Engineer: What is the target, and where does the binder sit on it?

Analyst: The target is a DUF4325 domain-containing protein from Clostridium bornimense, a family whose name marks its function as unknown; the sequence shown may be one domain of it. The site combines helix and loop residues.

Engineer: Here are the two chains, each numbered from its first residue.
Target: MVKLIVKNITGGNTSQDEATLLKQIIYENLEEYIELDFLGMDKIPSTFFFTLFSDLIYNKGRNFIIDKIKITNLKNPDAYNRMINGTNF
Starting binder, 64 residues: MMLTVEQVEEVKNRLKERYPGEEAKEIDDMLPDEEVSEPLLVSVFIAMYPQYADSLLELIREVQ

Predicted structure:
Amino acid sequence: MVKLIVKNITGGNTSQDEATLLKQIIYENLEEYIELDFLGMDKIPSTFFFTLFSDLIYNKGRNFIIDKIKITNLKNPDAYNRMINGTNF
Amino acid sequence: MMLTVEQVEEVKNRLKERYPGEEAKEIDDMLPDEEVSEPLLVSVFIAMYPQYADSLLELIREVQ
Repeated sequence: MVKLIVKNITGGNTSQDEATLLKQIIYENLEEYIELDFLGMDKIPSTFFFTLFSDLIYNKGRNFIIDKIKITNLKNPDAYNRMINGTNF
Repeated sequence: MMLTVEQVEEVKNRLKERYPGEEAKEIDDMLPDEEVSEPLLVSVFIAMYPQYADSLLELIREVQ
């Protein structure tokens, strides 16, 4: 399992550039199970989650993300849950 | 087209006026605290918040 500490990767920023950076790191580690640890970050906007996961959901499906990626220490889990439990794109 | 930080905050405030109460808490998740592209924001609402997508489109036109 690869643990990615989001604050260390993004510098605590939730801009689209940082979402794209984190997306690239996730793609580089898809051979492993991944933990995304949001410790020390504030609420994460839905635009961040959409940029992070939309292509992966489209190409591999939501079940792939559920099986591969564990989310920890997220202050606003409802935004993530809307992304992962929503309808197809 | 990009919405500026000020336009994003205005859209957020107007959504909270249209949907006061419990829904207002979730509106803070829907929009970032930064500038954002209009196509991205529309895509997010269609995918995650379809019940608010028409309101978003109206408000985007109003703040520009």

Analyst: On the target, greasy F50, M83 and F89 lie near polar S46, T47 and N76, with positively charged K43 and R82 also in reach. The binder meets them mainly through helices 2 and 3 and the loops that follow each. Everything here, structures and effects alike, is computed; no experiment has tested any of it.

Engineer: The first candidate is D29->F + M30->Y, in helix 2. D29 hydrogen-bonds to the target's S46 through its backbone and to N76 through its side chain, and it packs against N76 and A79. M30 only grazes S46 and T47. Could you advise me whether this pair weakens or strengthens the grip on the target?

Analyst: It is predicted to weaken it, by a large margin, so the parent sequence stays as it is. The model finds no placement it trusts, so there are no new contacts to read. Phenylalanine cannot hydrogen-bond to N76 through its side chain, which may contribute, but the pair cannot be separated.

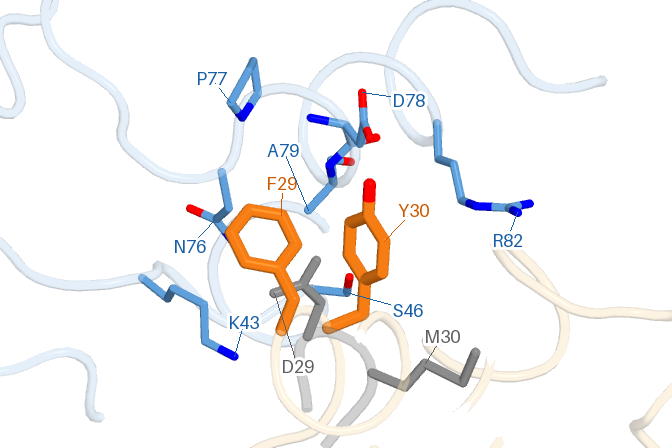
D29->F + M30->Y laid onto the earlier pose, near target residues S46, N76 and A79; old side chains are gray, new ones orange and the target's residues blue. Each close-up shows one of several predicted models, with close polar atoms joined by dashes; some don't hold up in repeat predictions, and the text doesn't count them.

Engineer: Say we engineer K16->E + L57->R into the binder. K16 is in helix 1 and L57 in helix 4, and neither has a steady contact with the target. Gain, loss, or no real change in binding?

Analyst: A predicted loss, and the parent sequence is kept. Both new residues also stay clear of the target, while P32 picks up packing on T47. The contacts do not explain the drop.

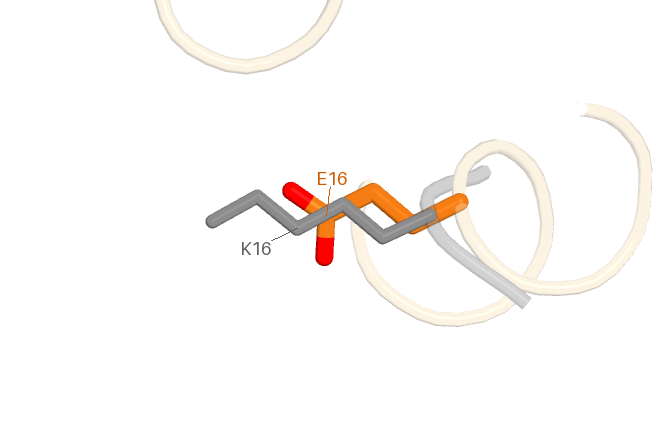
K16->E in helix 1, with no target residue close enough to be drawn.

Engineer: Now D29->R + E34->A. D29 has the S46, N76 and A79 contacts already described, and E34, in the loop after helix 2, packs against the target's S15. Is this a worse binder than the parent sequence?

Analyst: Yes, it is predicted to bind far worse, and it is not carried forward. Again the modelled pose is too uncertain to give contacts. Arginine swaps a negative charge for a larger, positive side chain, a plausible problem with the target's K43 nearby, though E34->A may share the blame.

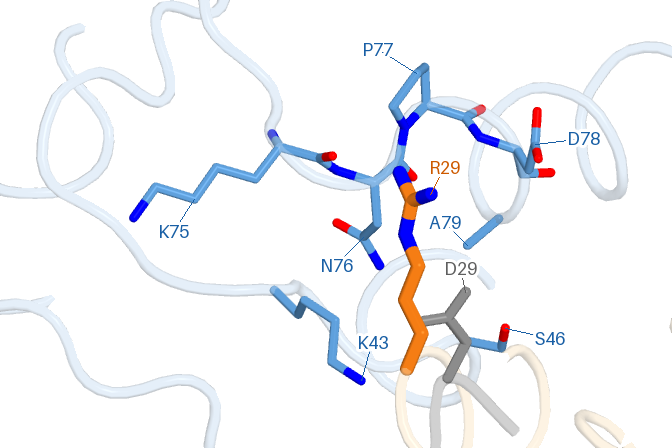
D29->R laid onto the earlier pose, near target residues K43, S46, N76 and A79.

Engineer: E26->W, on its own: good idea or bad idea for binding? E26 is in helix 2 and forms a salt bridge with the target's R82.

Analyst: Bad idea; binding is predicted to drop, and the parent sequence stands. W26 only brushes D78, and the salt bridge is gone. The likely reason is charge: tryptophan has none to pair with R82. As a lone replacement, it does isolate the effect.

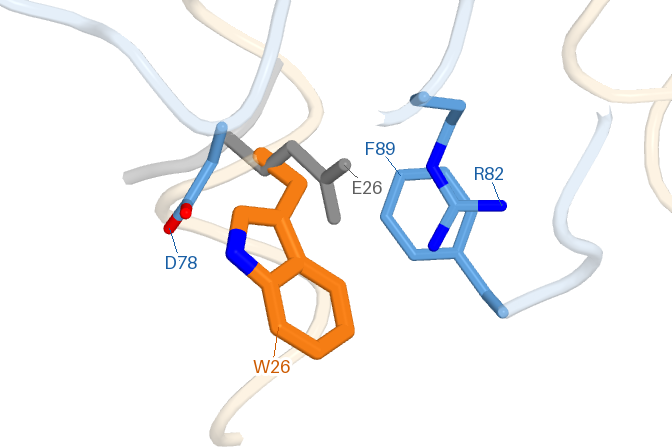
E26->W beside target residues D78, R82 and F89.

Engineer: Does E26->N + L40->Q represent an improvement? E26 holds R82, while L40, in helix 3, packs against the target's Q16, T47 and F50.

Analyst: No, a large predicted regression, so we stay with the parent sequence. No reliable arrangement emerges for either new side chain. Asparagine lacks the charge for R82, and glutamine is a more polar partner for F50; the pair does not show which matters more.

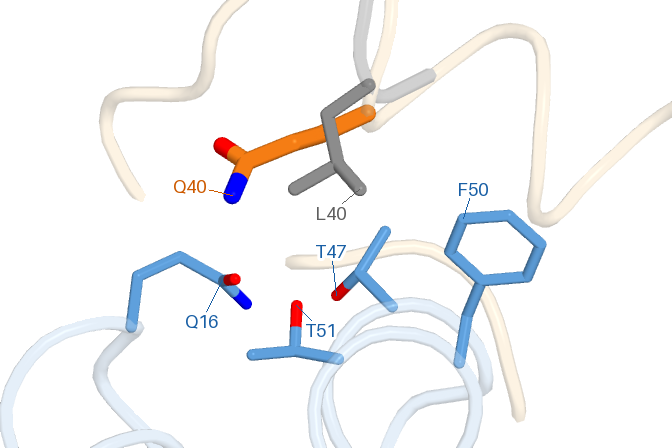
L40->Q laid onto the earlier pose, near target residues Q16, T47 and F50.

Engineer: Next, E26->Q + Y49->W. Y49 is in the loop after helix 3; it hydrogen-bonds to the target's S46 and packs on S46 and R82. E26 is the salt-bridge partner of R82. Does this weaken or strengthen the grip?

Analyst: The prediction is that it weakens it severely, and the parent sequence is unchanged. The model cannot place the interface with confidence. Glutamine is close to glutamate in size but uncharged, so a lost salt bridge is a reasonable suspect; the share due to Y49->W is unknown.

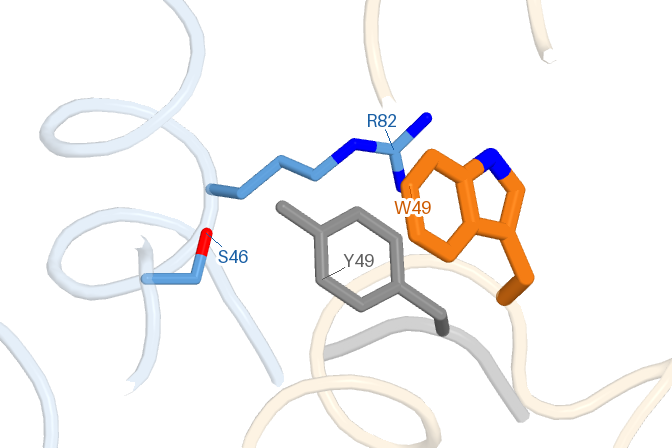
Y49->W laid onto the earlier pose, near target residues S46 and R82.

Engineer: Suppose the same two positions become E26->N + Y49->H. The starting contacts are as before: E26 with R82, and Y49 with S46 and R82. Gain, loss, or no real change?

Analyst: A loss, by prediction, though this time with a readable pose; the parent sequence remains. H49 keeps its hydrogen bond and packing on S46 but lets go of R82, which N26 now only skims. M48 also gives up its contacts with R82 and packs on F50 instead. The common thread is a looser hold on R82, consistent with losing the acid's charge.

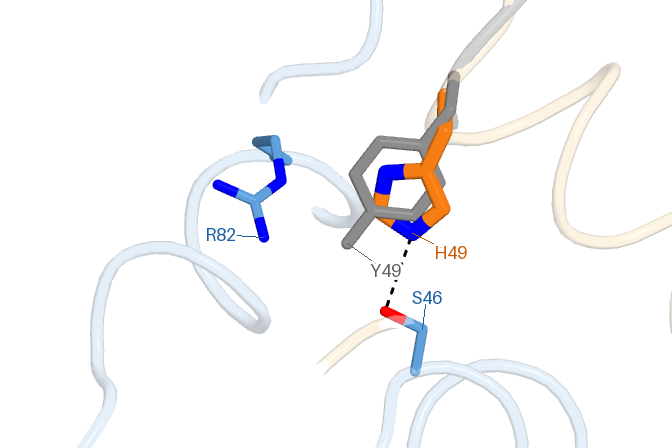
Y49->H beside target residues S46 and R82.

Engineer: Take D29->E + L59->I. D29 makes the S46, N76 and A79 contacts, and L59, in helix 4, has no steady target contact. Is the result a worse binder than the parent sequence?

Analyst: Yes, it is expected to bind worse, so it is set aside. E29 keeps the backbone hydrogen bonds to S46 and gains a salt bridge with the target's K43, but loses the hydrogen bond to N76 and the packing on A79. Glutamate's extra length may suit this spot less well. I59 still touches nothing on the target.

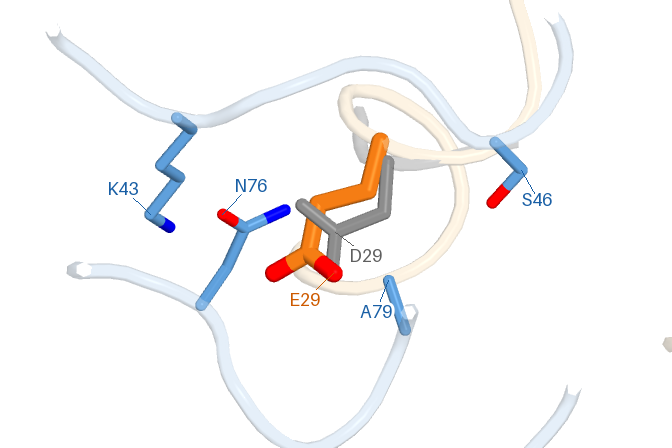
D29->E beside target residues K43, S46, N76 and A79.

Engineer: D28->I + P32->V: good idea or bad idea? D28, in helix 2, forms a salt bridge with the target's K43, and P32, in the following loop, packs on P45.

Analyst: Bad idea; predicted binding falls sharply, and the parent sequence holds its place. There is no dependable pose to inspect. Isoleucine cannot offer K43 a negative charge, a possible cause, but P32->V changes at the same time.

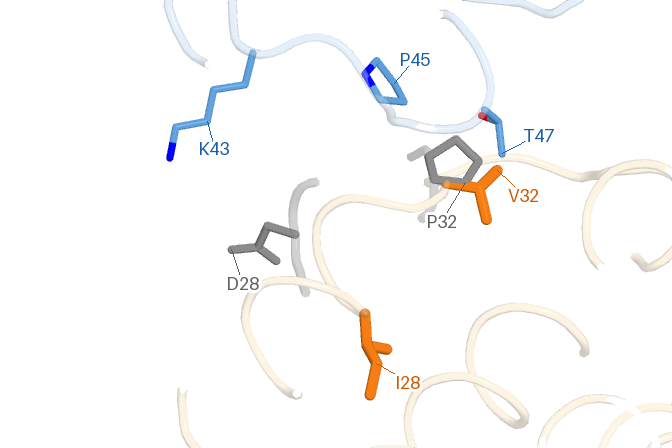
D28->I + P32->V near target residues K43, P45 and T47.

Engineer: Does E34->N + M48->W improve binding? E34 packs on S15. M48, in helix 3, packs on the target's S46, R82 and M83, and its backbone hydrogen-bonds to R82.

Analyst: No, the model expects a steep regression, and the parent sequence carries on. The new contacts cannot be read reliably. Tryptophan is much bulkier than methionine and may not fit in the same space, but the two replacements are not separated.

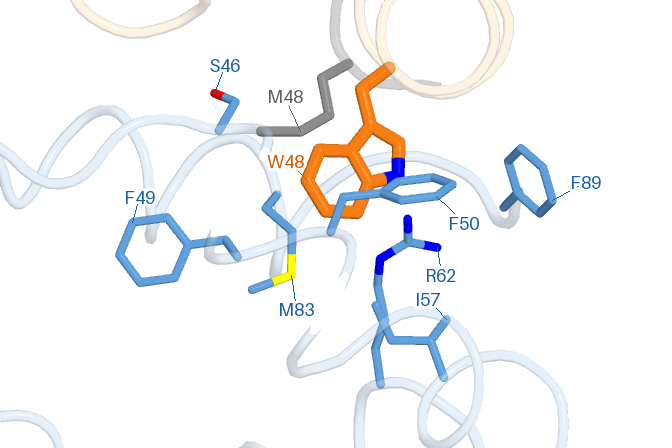
M48->W near target residues S46, F50, R82 and M83.

Engineer: And E26->Y + M48->S? E26 pairs with R82, and M48 has the S46, R82 and M83 contacts just listed. Weaker or stronger grip?

Analyst: Much weaker, according to the prediction, so nothing changes in the parent sequence. The computed pose is not trustworthy. Tyrosine brings no negative charge for R82, and serine is too small and polar to replace methionine's greasy packing; either or both could be responsible.

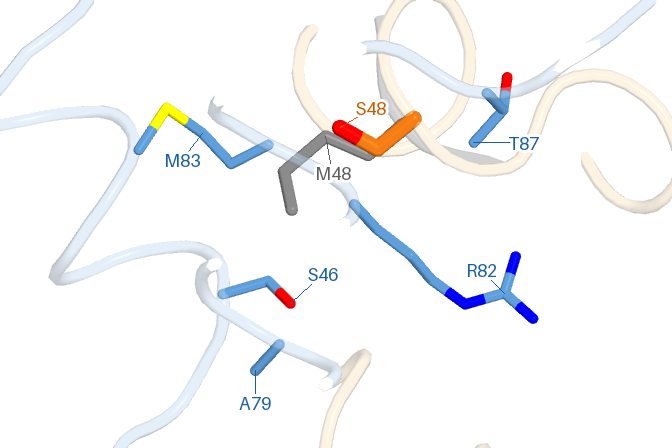
M48->S near target residues S46, R82 and M83.

Engineer: Say we engineer M1->G + E34->D. M1, at the chain's start, has no steady target contact, while E34 packs on S15. Gain, loss, or no real change?

Analyst: A predicted gain, and this candidate becomes the parent sequence. Yet G1 touches nothing, and D34 no longer holds steady contact with S15. The contacts do not account for the improvement, and neither replacement can claim it.

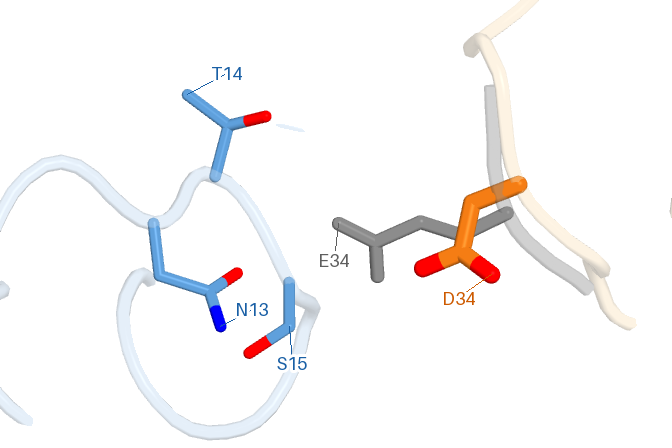
E34->D near target residues N13, T14 and S15.

Engineer: From that new parent sequence, A47->Y in helix 3. A47 packs on the target's F50 and F89, and its backbone hydrogen-bonds to T87. Is this a worse binder?

Analyst: No, it is predicted to bind better, and it becomes the parent sequence. Y47 keeps those contacts and adds packing on M83, G86 and T87, plus a hydrogen bond from its side chain to the backbone of M83. A large aromatic ring with a hydroxyl plausibly suits this mix of greasy and polar surface, and here the gain belongs to one replacement.

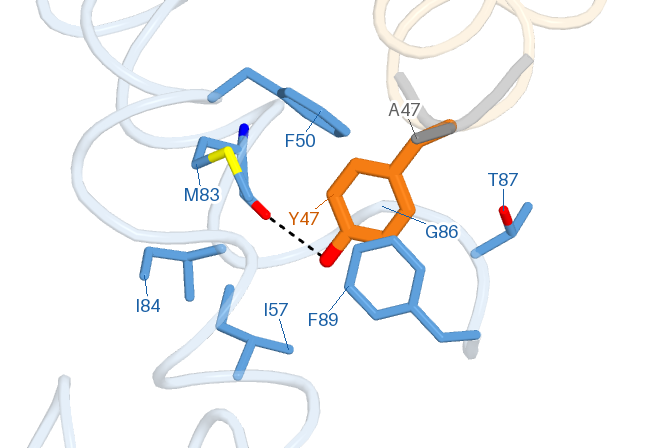
A47->Y beside target residues F50, M83, G86, T87 and F89.

Engineer: With Y47 in place, D28->N + D29->L: good or bad idea? D28 now only lightly touches the target's K43, while D29 keeps its S46, N76 and A79 contacts.

Analyst: Bad idea; a large drop is predicted, and the parent sequence with Y47 stays. The model offers no firm pose. Leucine's side chain cannot hydrogen-bond to N76, which may be part of the cost, with D28->N as a possible contributor.

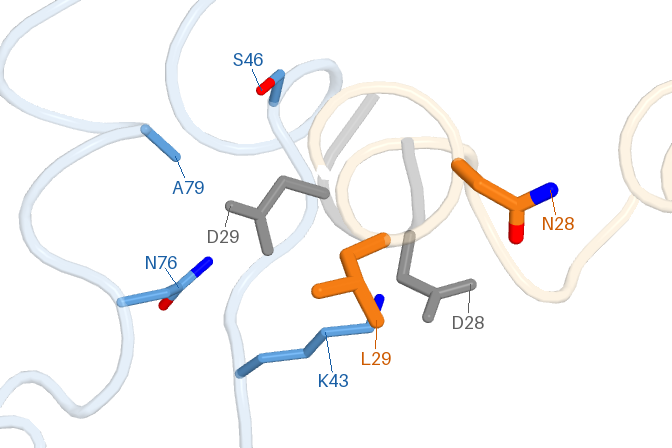
D28->N + D29->L laid onto the earlier pose, near target residues K43, S46, N76 and A79.

Engineer: Does D34->P + V36->S represent an improvement? Both sit in the loop after helix 2, where D34 slightly touches S15 and V36 slightly touches T47.

Analyst: No, a marked regression is predicted, and the parent sequence is retained. The pose is too unsure to yield contacts. Such light contacts do not explain so large a loss; proline's rigidity could disturb the loop, but that is only a guess.

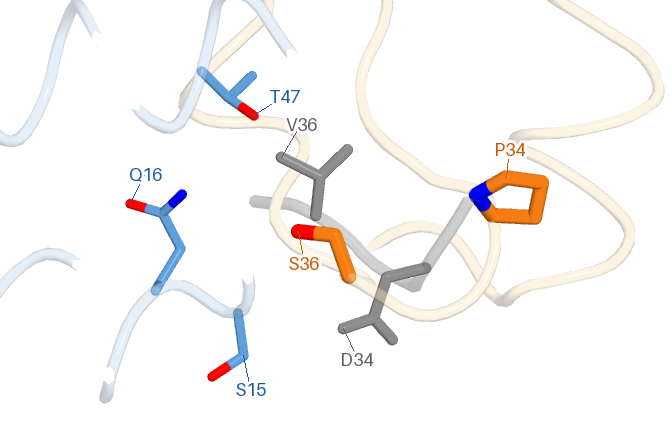
D34->P + V36->S laid onto the earlier pose, near target residues S15, Q16 and T47.

Engineer: Consider S43->K + Q51->E. S43, in helix 3, packs on the target's F50, and Q51, in helix 4, just reaches R82. Does this weaken or strengthen the grip?

Analyst: It is predicted to strengthen it, and the candidate becomes the parent sequence. The binder's new K43 still packs on F50, E51 forms a salt bridge with R82, and Y47 gains a hydrogen bond to R62. Opposite charges at E51 and R82 offer a sensible reason, but the two replacements arrive together.

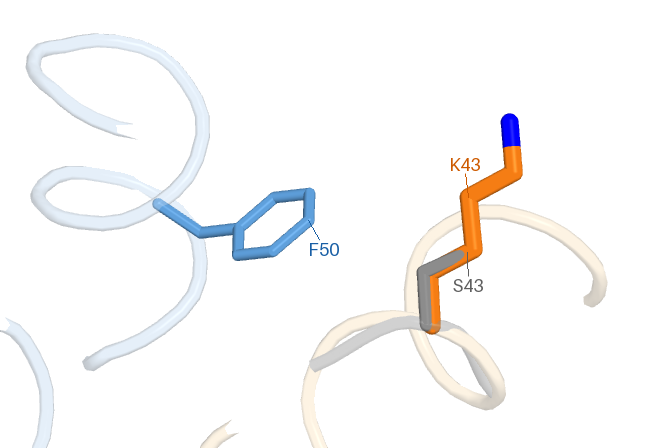
S43->K beside the target's F50.

Engineer: Which sequence is the overall best?

Analyst: This last parent sequence, predicted to bind far better than the start. It carries M1->G, E34->D, A47->Y, S43->K and Q51->E.
Final binder: GMLTVEQVEEVKNRLKERYPGEEAKEIDDMLPDDEVSEPLLVKVFIYMYPEYADSLLELIREVQ

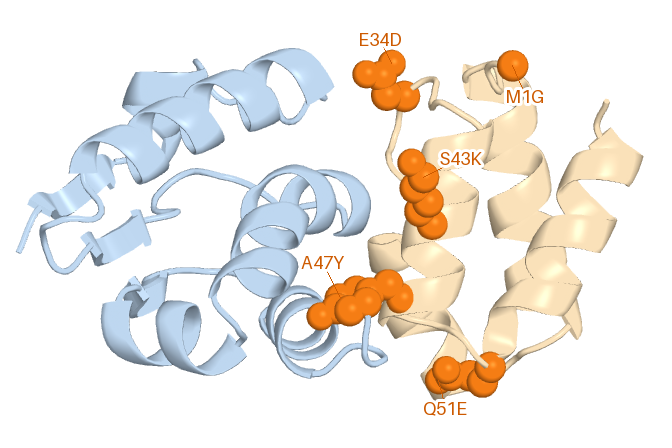
The whole final complex, with the target pale blue, the binder pale orange and the side chains that differ from the start shown as orange spheres.

Engineer: What does this target want from a binder?

Analyst: The predictions favor a few clear features. Near R82, they favor negative charge: glutamate at 26, where every neutral replacement tried goes with a loss and tryptophan alone is enough to cause one, and probably glutamate at 51. At 29 they favor aspartate, which bonds to S46 and N76; greasy, positive and even longer acidic side chains all appear in losing candidates, though always with a partner.

Against F50, M83 and F89, they favor a greasy, well-filled helix 3. Tyrosine at 47 has the clearest support. Leucine at 40 and methionine at 48 look worth keeping, and V44 packs on S46, T47 and F50 but is never varied. Lysine at 43 is compatible with F50. Tyrosine at 49 serves both S46 and R82, and P32 rests on P45, but the evidence for both comes from paired changes.

What to avoid, then, is removing the acid at 26, replacing D29, or putting polar or badly sized side chains into the greasy patch. Contacts are not the whole story, either: K16->E + L57->R loses without touching the target, and M1->G + E34->D gains while giving up a contact.